# Designing a helical minibinder for a Bacillales OB-fold protein

An arginine projects from one edge of this binding site, beside a β-sheet surface where small, nonpolar side chains lie among charged ones. The target is an OB-fold nucleic acid binding domain-containing protein from Bacillales, and the binder is an 83-residue design with two helices.

Target sequence: MLSEQELIRREKLNKITQLGINPHPDHFDISHDLKDAADLPDGTEGVRVAGRIVAIRKMGKLDFISIGDIEGKLQLLLKKDVVGEETFEQFHEIIDIGDFIGVEGEMFTTKTGQKTLRIHSYKFLGKSLKPLPEKWHGIQDVELRYRQRYLDLIVTESSQKRFCFEAK

Starting binder: SKEEKKEKEIKRLEKKLKELLQEYNDAYMRDNEEIDKLIELMEKNGASEEEKKKIKKLRKEFIKEHDEMWKEIVKVDLELAKL

Co-folded model of the target and the binder:
Amino acid sequence: MLSEQELIRREKLNKITQLGINPHPDHFDISHDLKDAADLPDGTEGVRVAGRIVAIRKMGKLDFISIGDIEGKLQLLLKKDVVGEETFEQFHEIIDIGDFIGVEGEMFTTKTGQKTLRIHSYKFLGKSLKPLPEKWHGIQDVELRYRQRYLDLIVTESSQKRFCFEAK
Amino acid sequence: SKEEKKEKEIKRLEKKLKELLQEYNDAYMRDNEEIDKLIELMEKNGASEEEKKKIKKLRKEFIKEHDEMWKEIVKVDLELAKL
Repeated sequence: MLSEQELIRREKLNKITQLGINPHPDHFDISHDLKDAADLPDGTEGVRVAGRIVAIRKMGKLDFISIGDIEGKLQLLLKKDVVGEETFEQFHEIIDIGDFIGVEGEMFTTKTGQKTLRIHSYKFLGKSLKPLPEKWHGIQDVELRYRQRYLDLIVTESSQKRFCFEAK
Repeated sequence: SKEEKKEKEIKRLEKKLKELLQEYNDAYMRDNEEIDKLIELMEKNGASEEEKKKIKKLRKEFIKEHDEMWKEIVKVDLELAKL
């Protein structure tokens, strides 16, 4: 029997599909891993990073978000007047702690002194996964792909990205 | 069976991951709200250099605690990747 939280996550996945959002995007090109992005100067634009959402702090017209990869963390700012109301509301509708996203934006330092990426756009990369009972084969297949995609993004992209950056 | 043991371990680790993520989020929200309140008070009333140093020290302690919590999350993620 599915838990209440499991049922809620499945409903959100169904809604993602109904909205036409690809729940298994093929690719997200990162420019930096999170550790390197945290060292970029304020004003750096075109920064593309990805990670698992580990915290969301909702403050009305803006959210502070923390994402992590295998080597580090980075704070993000999702601001309604920057990304637009539709994008802001959609984010709140489909995104949960534990999901992973890719973002593109500009580096800055908040009033509280925290290096932050101001989000210009985001891409949903996957839901958190858990194993499903065998009787839910279709759902199990989708959930398993989310888990593998997350693990591949954290481990493989970090390793491959470092190799690619160093080879450049 | 070997497959049943693997599935049981995956379920255990995913439950642990969910718990760690919730703990991280709770701490992040609480700690940043406390820092925001202190900064707001400092802006309204002015602050001595000692008070400013105390707030900076507190933020460093929170960041260190959040980093340690994140390291635990990464350990679970890496264990899941091996299965």

All structures and outcomes here come from computer prediction, and none has been measured.

At the outset, the binder's first helix lays Leu21, Tyr24, Asn25 and Tyr28 across the target's Val54, Ala55 and Ile97, while its Asp36 pairs with that arginine, Arg57. From the second helix, Trp70 rests on the sheet and an adjoining loop, and Asp67 and Asp77 pair with target Lys73 and Arg52. Each trial changes the parent sequence, meaning the best design so far.

1. D67E, W70Y, V74Y and A81L together perform about as well as the parent sequence in silico and are not kept. The binder loses its salt bridge to target Lys73, but Tyr70 still hydrogen-bonds to the target's Asp69 backbone. Binder Tyr74 and Leu81 add packing against target Ile70 and Tyr146, respectively, so gains may offset losses.

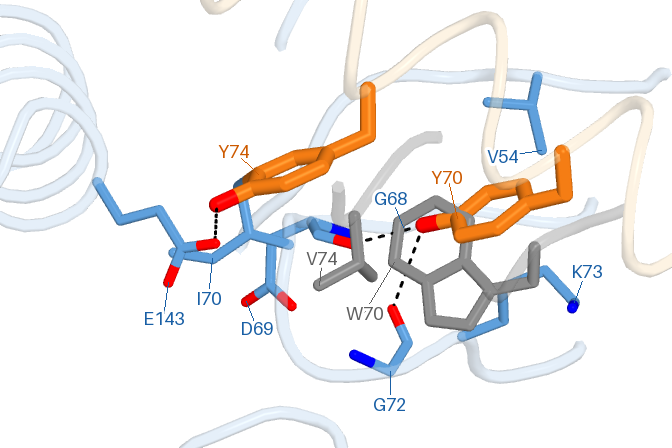
W70Y and V74Y near target Val54, Asp69, Ile70 and Lys73, with old side chains gray, new ones orange and target residues blue. Dashes in these pictures mark polar contacts in a single prediction; the description keeps to bonds found in a majority of the models.

2. With E14Q, Y24S, Y28M and D67E, the design underperforms badly in silico and cannot be placed reliably on the target. Binder Tyr24 and Tyr28 had covered the sheet around target Ala55. Losing both rings is a plausible cause, though neither change is isolated.

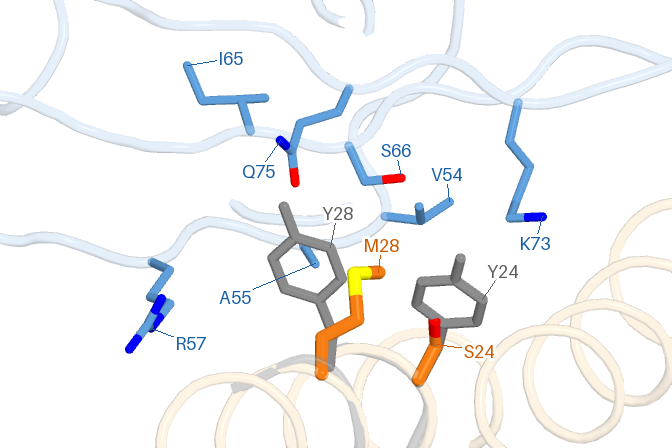
Y28M and Y24S, overlaid on the parent pose, near target Ala55, Arg57, Ser66 and Gln75.

3. E14L, L17M, E43F and R59Q also underperform by a wide margin, leaving the binding mode uncertain. Phenylalanine cannot reproduce binder Glu43's salt bridge with target Lys111, and the binder's Arg59 had hydrogen-bonded to the backbone of target Thr112. The grip on that loop may suffer.

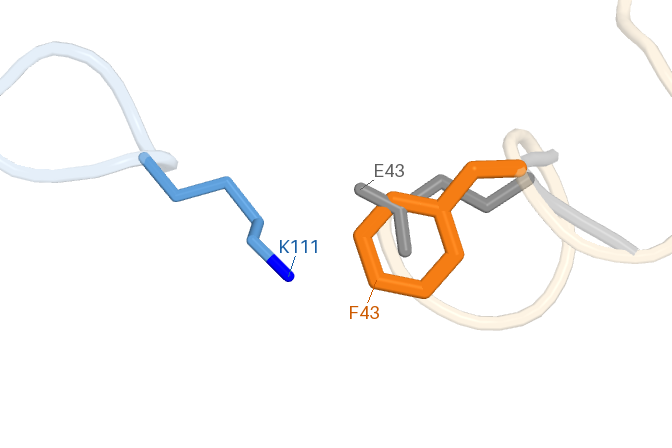
E43F, overlaid on the parent pose, beside target Lys111.

4. K18R alone makes no appreciable difference in silico and is set aside. Binder Lys18 sat near the like-charged target Arg9, whereas the arginine leans against target Leu129. Either basic residue seems acceptable here.

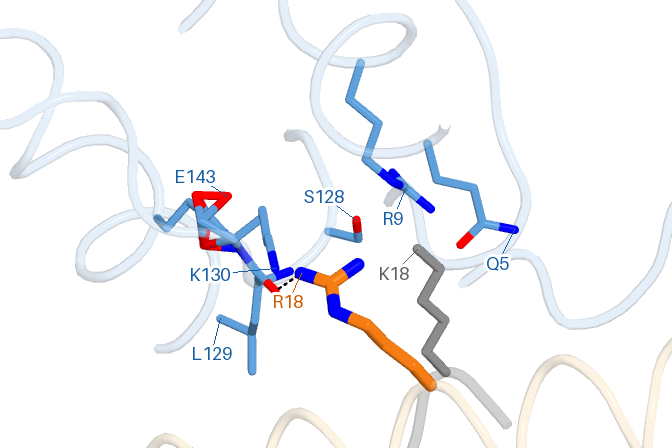
K18R near target Gln5, Arg9 and Leu129.

5. The single change D67S underperforms severely, with no dependable placement of the binder. Serine is short and neutral, so it cannot form a salt bridge with target Lys73. Trial 1 lost that bridge without harm, but it retained an acid here and added packing elsewhere, so either the charge or compensating contacts may be needed.

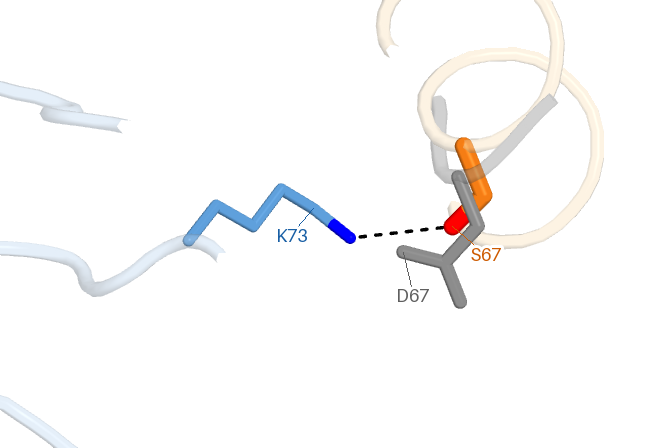
D67S beside target Lys73.

6. K11Y, Y28T, N32Q and D36G leave the design far behind the parent sequence, its position unresolved. Binder Tyr28, Asn32 and Asp36 all met target Arg57. Removing both the ring and the negative charge probably leaves that arginine poorly partnered, and glycine may also loosen the helix.

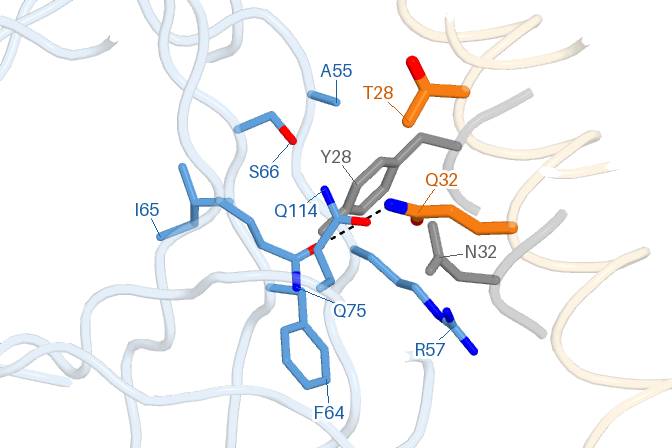
Y28T and N32Q near target Ala55, Arg57, Ser66 and Gln75.

7. Combining Y24L, E33Q, D36N and D77G underperforms heavily in silico and yields no trustworthy complex. The binder gives up the acids that paired with target Arg57 and Arg52, along with the ring over target Val54. Any of these losses could matter on such a basic surface.

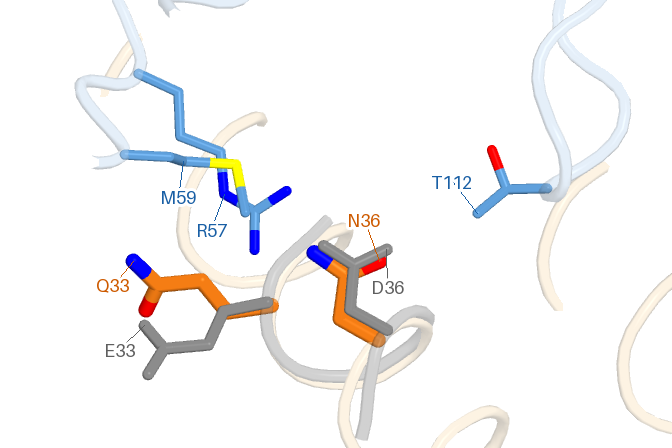
D36N and E33Q, overlaid on the parent pose, near target Arg57, Met59 and Thr112.

8. Y28H, N32Q, E43D and D77I likewise fall far short, without a reliable docking. Histidine is shorter than the tyrosine that reached target Gln75, and aspartate is shorter than the glutamate that reached target Lys111. Isoleucine offers target Arg52 no countercharge. The individual costs cannot be separated.

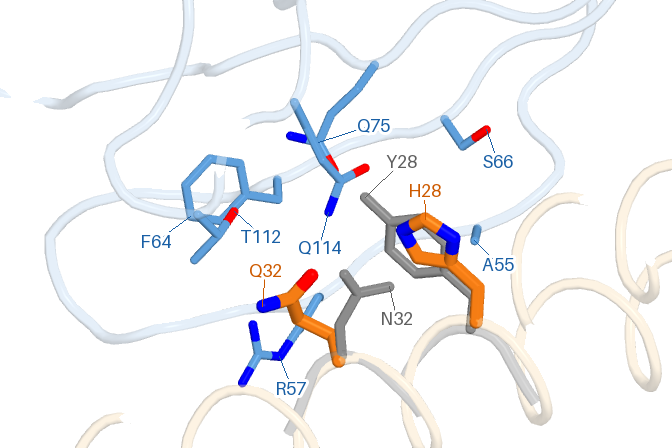
Y28H and N32Q, overlaid on the parent pose, near target Arg57, Ser66 and Gln75.

9. E14Q, K18R, R59N and H66E outperform the parent sequence in silico, and all four are carried forward. Binder Asn59 hydrogen-bonds to target Thr112, where arginine had bonded to the backbone, and the pose shifts so that binder Lys56 also lies against that threonine. Binder Gln14 and Arg18 only graze target Leu129, as Glu66 does target Lys73. A closer fit to the Thr112 loop may help, but no single change can take the credit.

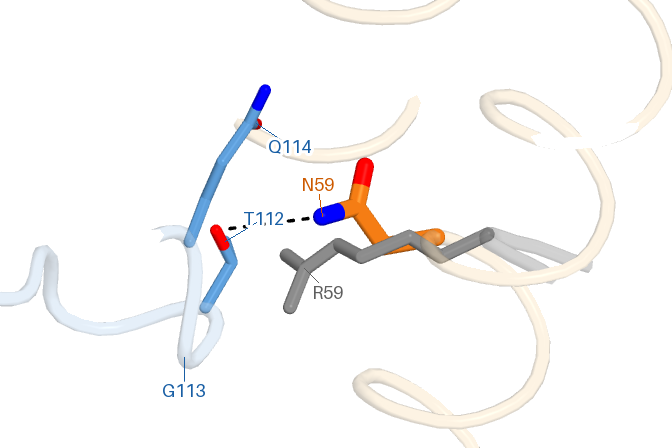
R59N beside target Thr112, Gly113 and Gln114.

10. N25L, M29I, D36S and A81L underperform the new parent sequence sharply, and the pose becomes indeterminate. A leucine side chain cannot make binder Asn25's hydrogen bond to the backbone of target Ile56, and serine gives up the salt bridge to target Arg57. Extra hydrophobic surface apparently does not make up for these polar contacts.

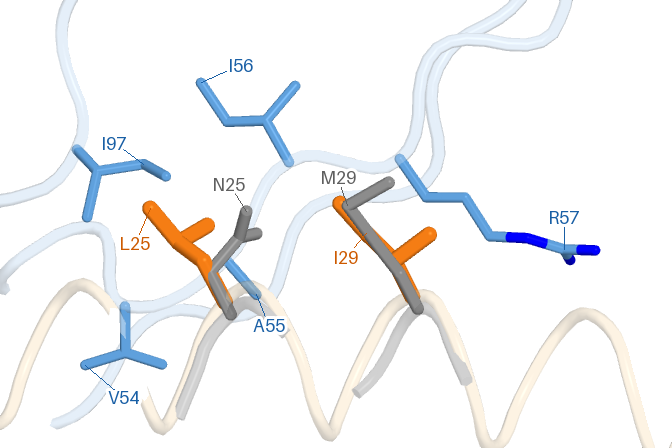
N25L and M29I, overlaid on the parent pose, near target Ala55, Ile56, Arg57 and Ile97.

11. Y24V, N25V, K56N and A81M underperform drastically too, with no credible binding mode. The valines remove the ring over target Val54 and the amide that bonded to target Ile56. Their β-branched side chains also suit a helix poorly, which may add to the damage.

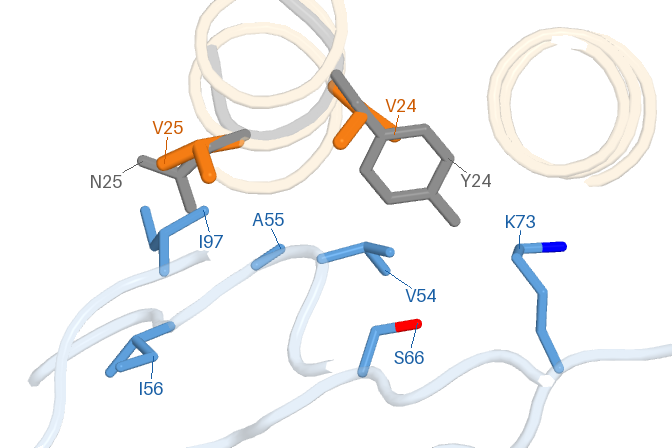
N25V and Y24V, overlaid on the parent pose, near target Val54, Ala55, Ile56 and Ile97.

12. W70H by itself outperforms in silico and joins the parent sequence. Histidine stays against target Gly68 and Lys73 but gives up tryptophan's contact with target Val54 and its backbone hydrogen bond to target Asp69. The pose shifts, bringing binder Ile10 onto target Pro131. The smaller ring seems to let the whole binder settle better, despite touching less locally.

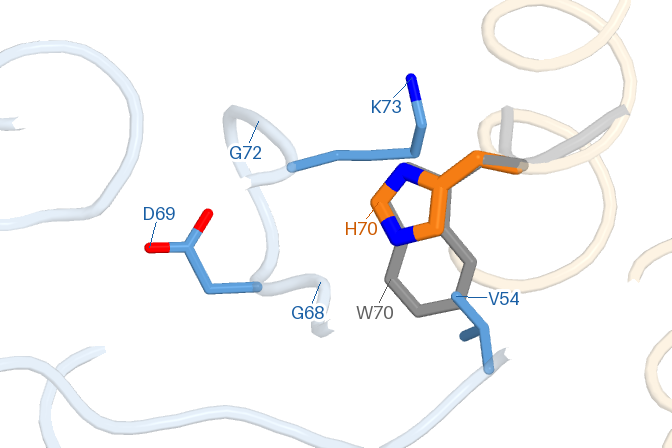
W70H, with the old binder overlaid on the new pose, near target Val54, Gly68, Asp69 and Lys73.

13. A large drop follows Y24H, I55T, D77N and L78P, and the binder has no settled position. In the parent sequence, Tyr24 now also hydrogen-bonds to target Ser66, while Asp77 and Leu78 lie against target Tyr146. All these contacts are at risk, as is the salt bridge to target Arg52, and proline probably distorts the second helix.

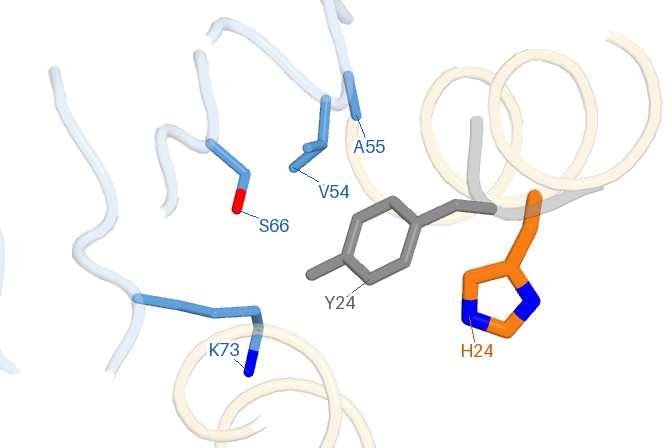
Y24H, overlaid on the parent pose, near target Val54, Ala55, Ser66 and Lys73.

14. R18K, Y24F, K56I and H70W underperform in silico. Binder Phe24 keeps the ring's packing but lacks the hydroxyl for target Ser66. Binder Trp70 hydrogen-bonds to the backbone at target Asp69 and Gly72, yet the pose shifts and binder Ile10 leaves target Pro131. This agrees with trial 12, although the missing hydroxyl may contribute.

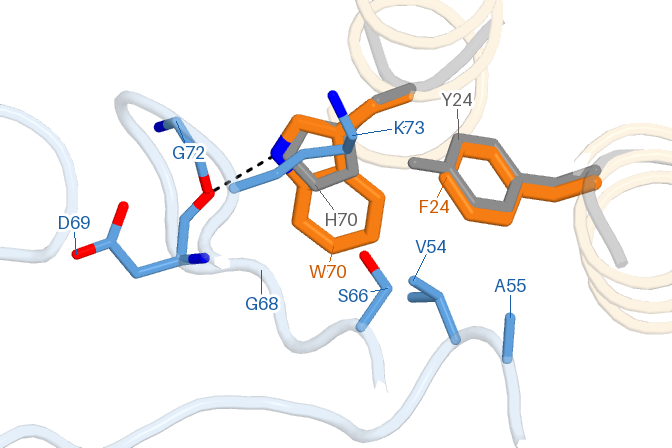
H70W and Y24F, with the old binder overlaid on the new pose, near target Ser66, Asp69, Gly72 and Lys73.

15. With N25Y, D36Q, H70Y and L83Y, the design underperforms greatly. Binder Tyr25 loses the backbone bond to target Ile56, and Gln36 merely brushes target Arg57. Binder Tyr70 bonds to the target's Asp69 backbone, but the shifted pose separates binder Ile10, Leu21 and Tyr24 from target Pro131, Ile97 and Ala55, respectively. New contacts with target Arg57 and Thr112 evidently do not compensate.

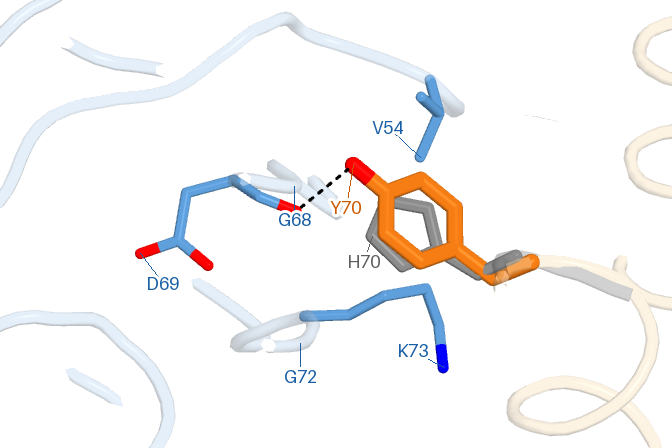
H70Y, with the old binder overlaid on the new pose, near target Gly68, Asp69, Gly72 and Lys73.

16. L83S leaves performance essentially unchanged and is not adopted. The binder's terminal leucine only skimmed target Leu132, Pro133 and Glu134, and serine makes no lasting contact, so there seems little to lose.

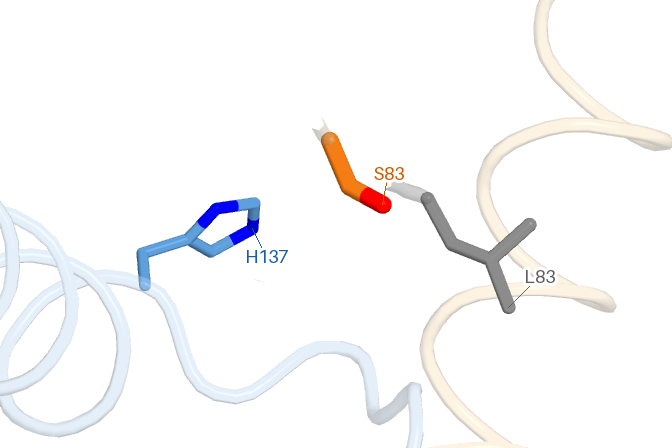
L83S near target His137.

17. On its own, Y28L underperforms steeply in silico, and the complex is no longer predicted with confidence. Binder Tyr28 lay across target Ala55, Arg57 and Ser66 and hydrogen-bonded to target Gln75. Leucine has neither the flat ring nor the hydroxyl, suggesting that hydrophobicity alone is insufficient.

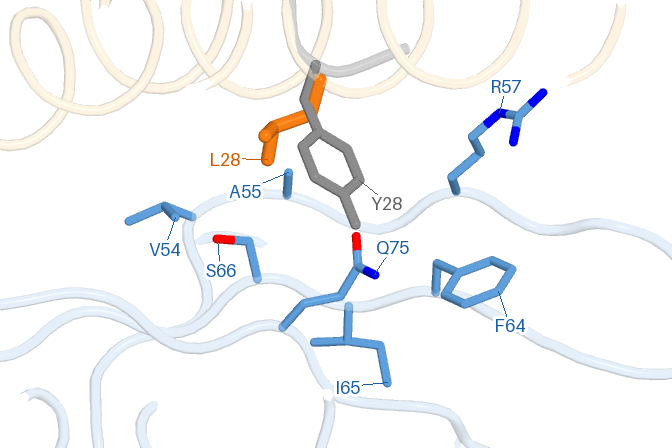
Y28L, overlaid on the parent pose, near target Ala55, Arg57, Ser66 and Gln75.

18. I10R, Y28W, M29F and N59S underperform the parent sequence. Binder Trp28 spreads over more of the sheet, reaching target Phe64 and Ile65, but makes no hydrogen bond to target Gln75. Binder Ser59 loses the bond to target Thr112, while Arg10 and Phe29 keep their predecessors' contacts. A large ring at position 28 seems to preserve docking, and the missing hydrogen bonds may explain the deficit.

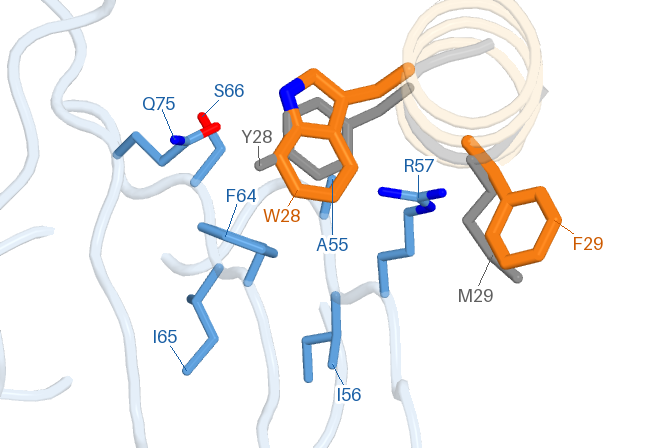
Y28W and M29F near target Ala55, Arg57, Phe64 and Gln75.

The best design is the one from trial 12, carrying E14Q, K18R, R59N, H66E and W70H. It far outperforms the starting binder in silico, and its interface is predicted with confidence.

Final binder: SKEEKKEKEIKRLQKKLRELLQEYNDAYMRDNEEIDKLIELMEKNGASEEEKKKIKKLNKEFIKEEDEMHKEIVKVDLELAKL

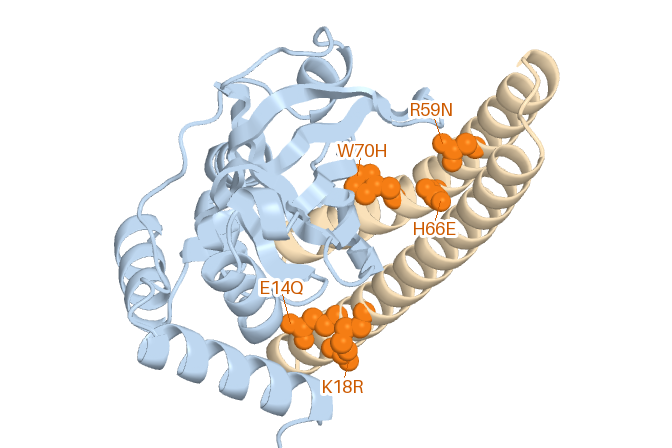
The final complex, with the target pale blue, the binder pale orange and side chains that differ from the start shown as orange spheres.

The predictions favor a binder that covers the target's sheet with aromatic rings while satisfying its polar groups. The clearest single-change evidence supports binder Tyr28 beside target Arg57 and Gln75, acidic Asp67 facing target Lys73, and a compact histidine at binder position 70. Combined changes point less directly to binder Tyr24 for target Val54 and Ser66, Asn25 for the target's Ile56 backbone, and Asn59 for target Thr112. They also favor keeping the binder's Asp36, Glu43 and Asp77 opposite target Arg57, Lys111 and Arg52. Nonpolar Ile10, Leu21 and Leu78 complete the modelled interface, while binder positions 18 and 83 appear tolerant. The changes to avoid are those that neutralize these acids, replace the tyrosines with smaller side chains, put proline in a helix, or add bulk at position 70 for local contacts at the expense of the overall fit.